Antibody Fv designs against a TusA-related sulfurtransferase

The starting design is an antibody Fv modelled against a TusA-related sulfurtransferase from Thalassotalea. It sits across the target's strands and adjoining loops, with CDR-H3 reaching a helix. Every structure and outcome here is a computed prediction, and no binding has been measured.

Target: MSILVWVYAMEYRYDGTQEKCPLPLVKTRVILNKMAQGDRCWVLLSDGGSKSDIPRYLKRKQIPHTITTLENNNIEIVITR

Starting design: VH: QVQLVESGGGVVQPGRSLRLSCAASGFTFSSYKMHWVRQAPGKGLEWVAVIWPDGNNKYYTDSVKGRFTISRDNSKNTLYLQMNTLRAEDTAVYYCARSEYGGFIITPRGMDVWGKGTTVTVSS VL: DIQMTQSPSSLSASVGDRVTITCRASQSIGRSLNWYQQKPGKAPKLLIYAASKLQSGVPSRFSGSGSGTDFTLTISSLQPEDFATYYCQQESWTKWTFGGGTKVEIK

Computed backbone of the complex, before any changes:
């Protein structure tokens, strides 16, 4: 039994505010493909297309996530595998 | 070497304004997020504001929203805090600090370099 | 908003003691938790980042653990120079919230 499986759940952070649709969705999918069960990802978005597309993708794939709207209209998405 | 130096503190009356500066040297200023953190006399640390490397993203603690403006001039390696409508509870030592800004996948890195602080006193 | 509850607010310990300080977040922050040391009249100094990673130049007697909501800073053998106030701090995009601090006194 390896204690490392419990202790080393990976946490990813992606600042997508410097990029426009479709690049944030592409990069989010890259991270999702790396994520094991129990891993989390925080994604920060500003682009209107990405703010629509990424939640829609996550919902369609039934990937658990929460969305918080920030004071400057950016959104933070916390994704759990 | 890597250095942050705050200036612009002083004694002011409530309702007045004050502008703090933080001069950076010894590193590529434009690659870092910059912060203001304050500490009231005998109290703990309170984060005030952050600004992204390009100046486009800014976030503030609730008690200063609408009154304080963080800004930066990357050509002068200088961080600013414009403090308007000052109140007694804004009395504190104000520190500037940097934190790394990563690329595609970012690990939290904290605030690794701090200035020595500048004192702001708001009193009648 | 994420609130950080740090305990104890103060403690007294002898040189050589194992000291444990805890920090609780009001919601999960993953491993986005940093620890700082502050001596009187000085700026804070980063000790631990990403919950458990030791900053360069920090003695190995300092260690951090935890993820999610519960985090611990441990000093394995307290030294006279460790007499300071310790702060935890969560790191998010929009808020960089500090805990209330733990003052560590020798004796």

Binder residues carry H: (heavy) or L: (light), and target residues have no prefix. Numbering is sequential along each chain.

In CDR-H3, H:F104 and H:I105 lie against I31 and its neighbours, while H:I106 pairs its backbone with that of R13. H:W52 and H:Y101 hydrogen-bond to D15, L:W93 spreads over the strands, and H:Y59 and H:K65 meet the loop around E71.

1. The candidate combines H:P108->T and L:R31->L. The proline only grazes R13, as the arginine does E11. The modelled interface deteriorates, and the starting design remains the running best. The candidate cannot be placed reliably on the target, so its contacts offer no explanation.

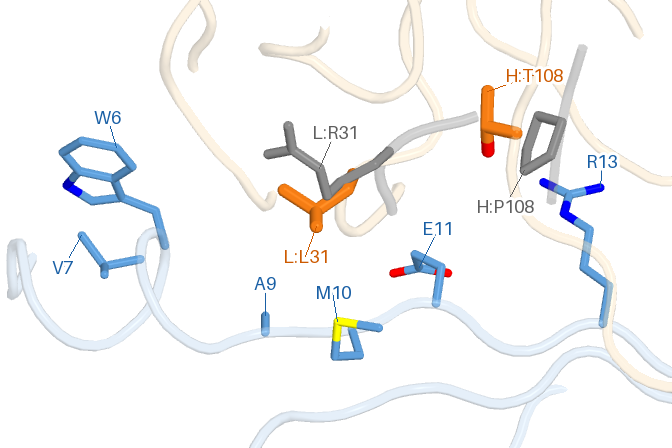
L:R31->L and H:P108->T near M10, E11 and R13, with old side chains gray, new ones orange and target residues blue. The close-ups each come from a single predicted structure, whose polar contacts are dashed; the text counts only contacts that most of the models share.

2. H:F104->M replaces a CDR-H3 ring resting on Y14, K27, V30 and I31. The edit is predicted to be neutral and is not kept. Methionine retains K27 and I31, and the light chain gains polar contacts while H:I106 loses its backbone pairing. These changes may roughly cancel.

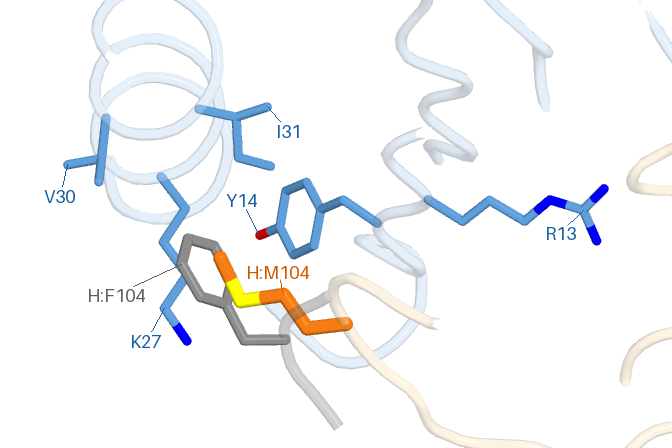
H:F104->M with Y14, K27, V30 and I31.

3. L:R31->Y changes the CDR-L1 arginine that brushes E11. Computed binding holds about level, so arginine stays. Tyrosine merely skims A9, M10 and E11, which suggests that neither side chain contributes much.

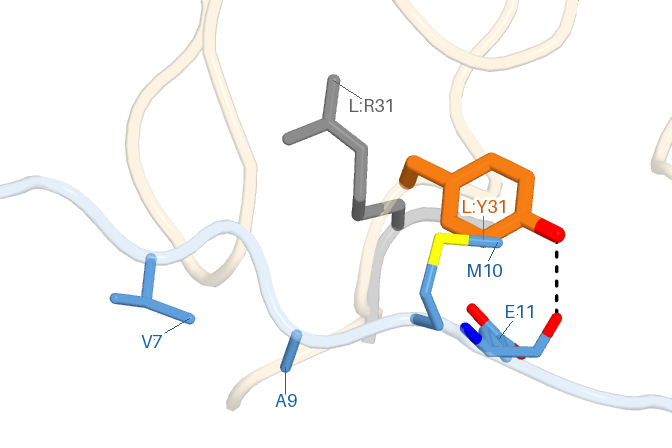
L:R31->Y with A9, M10 and E11.

4. H:G103->Q adds a side chain at a CDR-H3 position with no stable target contact. The modelled interface improves greatly, and this becomes the running best. Glutamine lies against Y14 and hydrogen-bonds to E19 and the backbone of D15. Its own backbone also pairs with D15, while H:I105 takes over the R13 pairing from H:I106. The long polar side chain probably helps fasten the loop along the target strand.

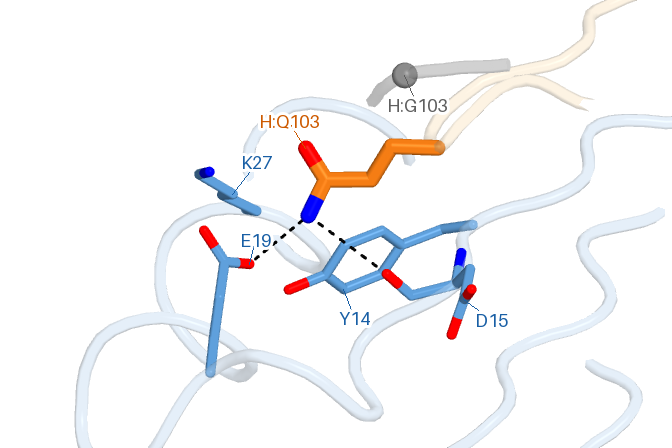
H:G103->Q with Y14, D15 and E19.

5. H:F104->K puts a positive charge where the ring meets Y14, K27 and I31. Computed binding goes down sharply, and the edit is dropped. Lysine still reaches Y14 and K27 but loses I31. Its charge is probably a poor match for a nonpolar patch bordered by another lysine.

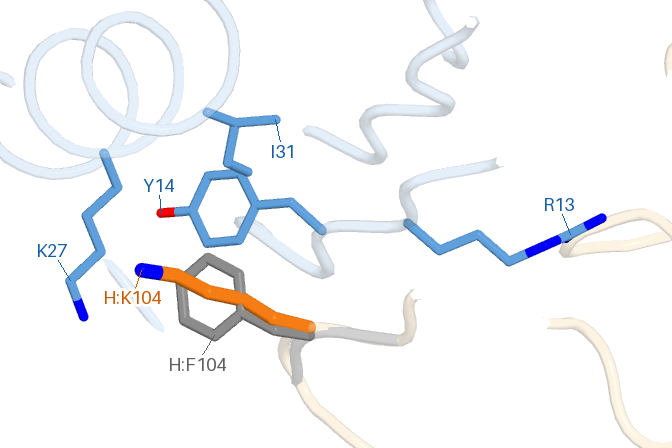
H:F104->K with Y14, K27 and I31.

6. H:D54->N removes the charge from a CDR-H2 residue in glancing contact with Q18. The modelled interface is essentially unchanged, and the running best stands. Asparagine touches Q18 just as lightly, so the charge seems to matter little.

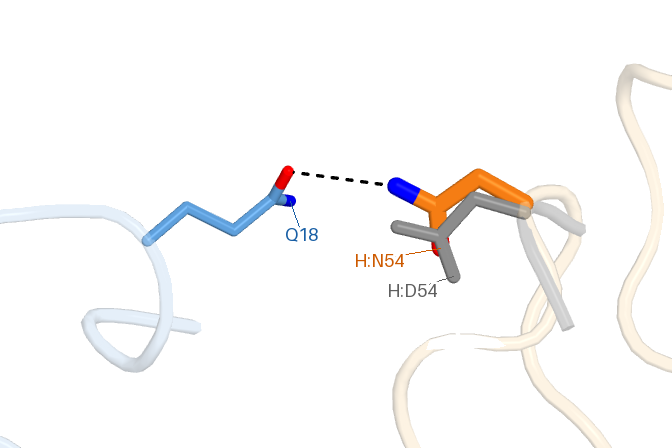
H:D54->N with Q18.

7. This candidate pairs H:D54->N, beside Q18, with H:F104->D, at the ring covering Y14, K27 and I31. It is predicted to be strongly deleterious and is discarded. H:N54 now hydrogen-bonds to Q18, but H:D104 loses the helix and only grazes R13 and Y14. Since H:D54->N alone is neutral, the likely cause is an aspartate too short and polar to replace the ring.

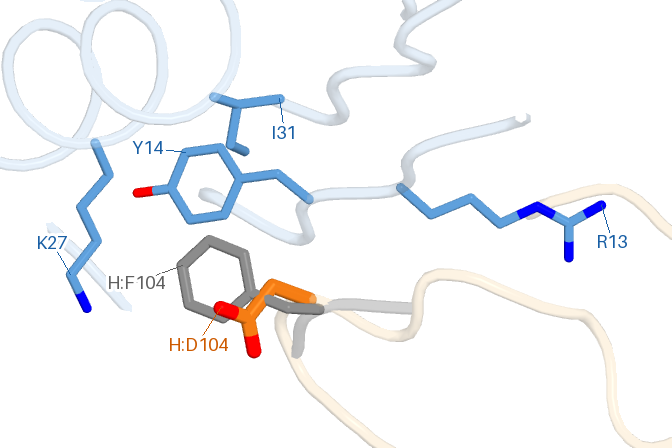
H:F104->D with R13, Y14, K27 and I31.

8. H:Y59->N shrinks a CDR-H2 residue that rests on L70 and N72 and hydrogen-bonds to N72 and N74. Computed binding goes down, so tyrosine stays. Asparagine manages only a faint contact with E71. Although it can form hydrogen bonds, it apparently lacks the reach and surface of the ring.

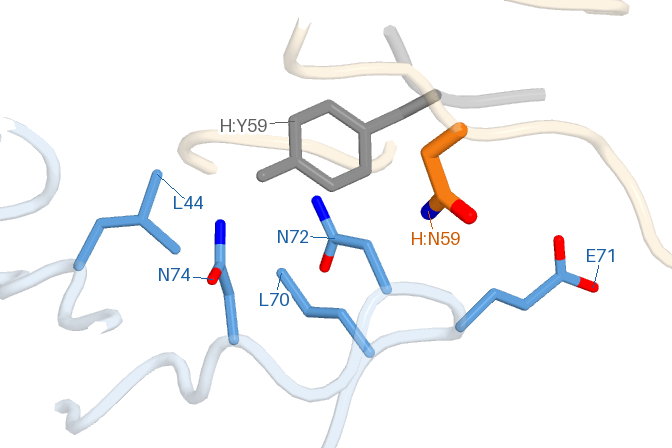
H:Y59->N with L70, E71, N72 and N74.

9. L:S28->N and L:K95->R come together. The CDR-L1 serine scarcely reaches R40, and the CDR-L3 lysine has no lasting contact. The pair is predicted to be beneficial, and both edits enter the running best. L:N28 hydrogen-bonds to R40, L:R95 forms a salt bridge with E71, and L:W93 gains a hydrogen bond to the Y14 backbone. Either edit, or both, could account for the gain.

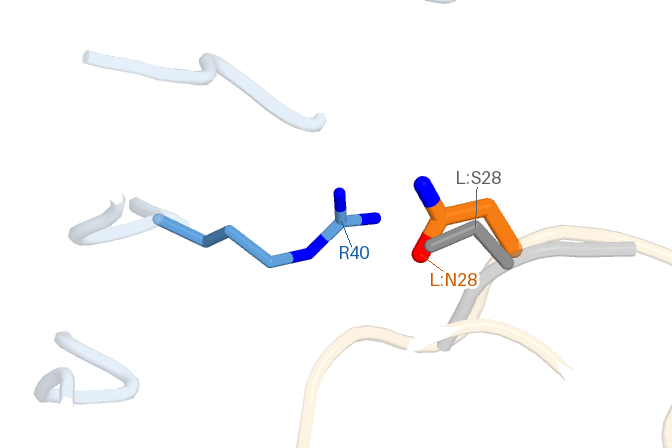
L:S28->N with R40.

10. L:S32->R replaces a small CDR-L1 residue that hydrogen-bonds to E11 and R13 and touches W42. The modelled interface deteriorates severely, and serine is retained. Arginine makes a salt bridge with E11 but brings its positive charge close to R13, and CDR-H3 loses contacts with E11 and K27. Repulsion and crowding probably outweigh the new bridge.

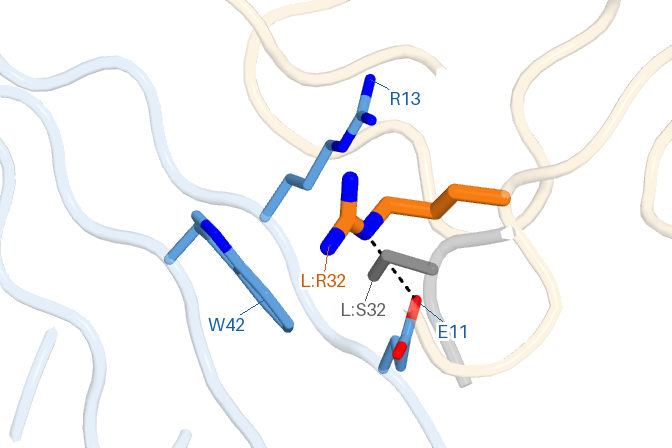
L:S32->R with E11, R13 and W42.

11. H:P108->L changes the CDR-H3 proline, which now sits against E11 and R13. Computed binding goes up, making this the running best. Leucine lies against R13, and hydrogen bonds form from H:I106 to R13 and from H:N57 to N74. Others are lost, including those from H:W52 to D15 and L:N28 to R40. Leucine may suit the nonpolar stem of R13, or removing proline may let the loop settle.

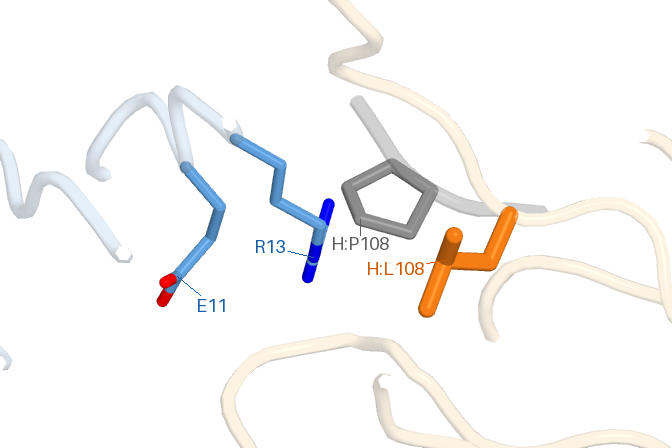
H:P108->L with E11 and R13.

12. H:K58->T alters a CDR-H2 lysine that just reaches N72. The predicted effect is neutral, and the edit is not carried forward. Threonine only brushes E71 and N72, consistent with a peripheral position.

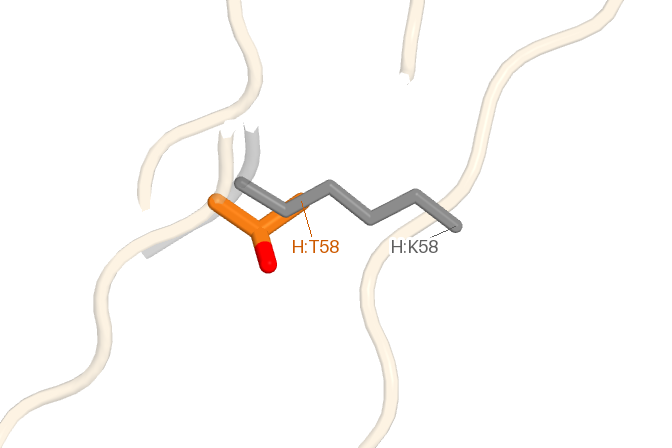
H:K58->T, with no target residue near enough to draw.

13. H:W52->M and H:F104->W change the CDR-H2 ring lying on D15 and L44 and the CDR-H3 ring lying on Y14, K27 and I31. Computed binding goes down steeply, and neither is kept. H:M52 has no stable contact, whereas H:W104 keeps the same partners. Losing H:W52 is the more visible explanation, though extra bulk at H:104 cannot be excluded.

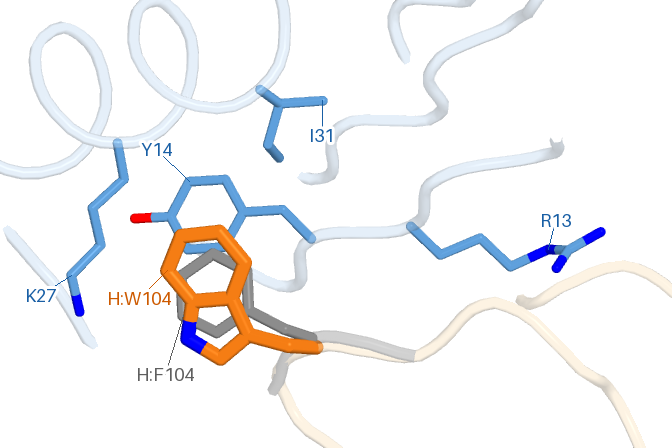
H:F104->W with Y14, K27 and I31.

14. H:Y101->M and H:I106->L both fall in CDR-H3. The tyrosine touches and hydrogen-bonds to D15, while the isoleucine rests on M10 and Y12 and has a backbone hydrogen bond to R13. The modelled interface deteriorates greatly, leaving the running best unchanged. H:M101 only skims D15, H:L106 only skims R13, and H:Q103 loses its backbone pairing. The loop appears to shift, but the edits' effects cannot be separated.

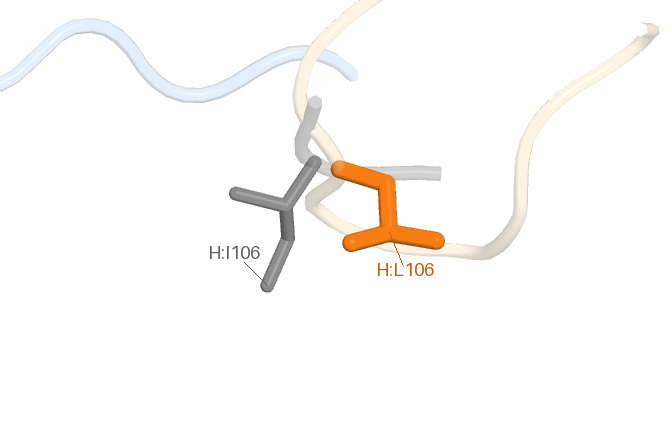
H:I106->L, with the old binder laid onto the new pose and no target residue near enough to draw.

15. H:Y101->L replaces the same D15-bound tyrosine on its own. This is predicted to be highly deleterious and is set aside. Leucine hardly reaches D15, and the hydrogen bonds from H:N57 to T17 and from the H:Q103 side chain to D15 disappear. Like methionine, leucine has no hydroxyl to offer the aspartate, which plausibly unsettles the surrounding polar network.

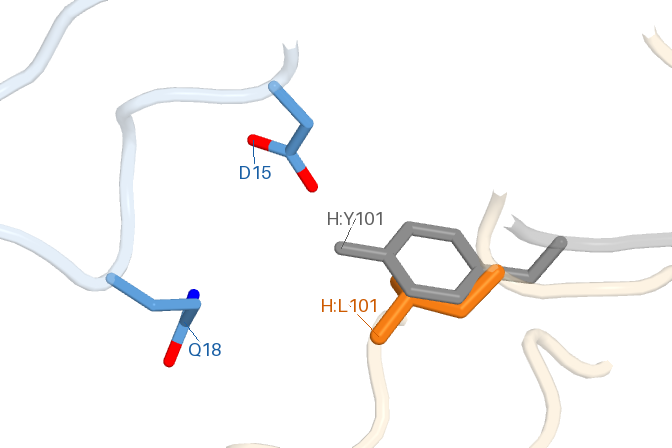
H:Y101->L with D15 and Q18.

16. H:Y59->L is combined with H:I105->M. The tyrosine covers L70, E71 and N72 and hydrogen-bonds to N72, and the isoleucine lies against R13 with their backbones paired. Computed binding goes down by a wide margin, and both edits are dropped. H:L59 keeps only E71, while H:M105 preserves the pairing and reaches Y12, I31 and K34. Loss of the tyrosine is a likely contributor, as in candidate 8, but neither edit is tested alone.

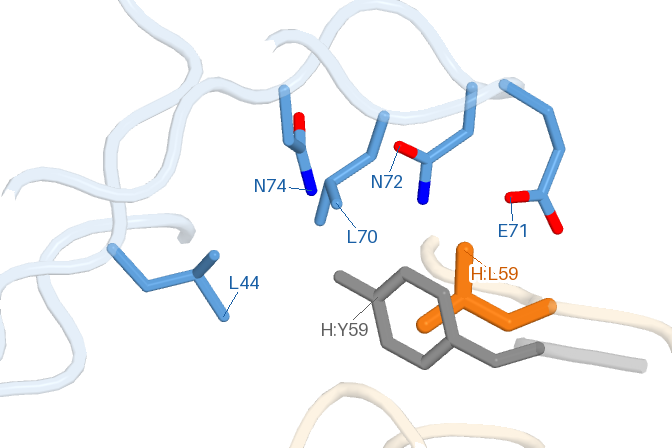
H:Y59->L with L70, E71, N72 and N74.

The best design overall is candidate 11, which carries H:G103->Q, H:P108->L, L:S28->N and L:K95->R. Its computed binding is far better than that of the start, and its interface is predicted with confidence.

Final design: VH: QVQLVESGGGVVQPGRSLRLSCAASGFTFSSYKMHWVRQAPGKGLEWVAVIWPDGNNKYYTDSVKGRFTISRDNSKNTLYLQMNTLRAEDTAVYYCARSEYGQFIITLRGMDVWGKGTTVTVSS VL: DIQMTQSPSSLSASVGDRVTITCRASQNIGRSLNWYQQKPGKAPKLLIYAASKLQSGVPSRFSGSGSGTDFTLTISSLQPEDFATYYCQQESWTRWTFGGGTKVEIK

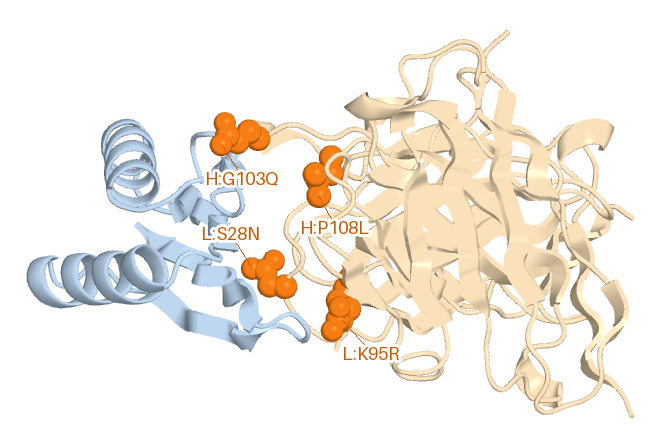
The whole final complex, with the target pale blue, the binder pale orange and side chains that differ from the start as orange spheres.

The predictions favor a CDR-H3 that pairs its backbone with the target strand at R13 and D15. Glutamine at H:103 gives the largest gain, reaching both D15 and E19. Around it, they favor a hydrogen-bonding tyrosine at H:101, leucine at H:108 against R13, and a sizeable nonpolar residue at H:104, where phenylalanine and methionine fare alike.

Tyrosine is preferred at H:59 for the L70 to N72 stretch, and tryptophan probably at H:52. L:W93 makes broad contact, although no alternative is tested. Arginine at L:95 and asparagine at L:28 are favored as a pair, with the salt bridge to E71 persisting in the final model.

The predictions argue against charge at H:104, a bulky positive residue at L:32 beside R13, and smaller, nonaromatic replacements for the interface tyrosines. The single edits tried at L:31, H:54 and H:58 make little difference.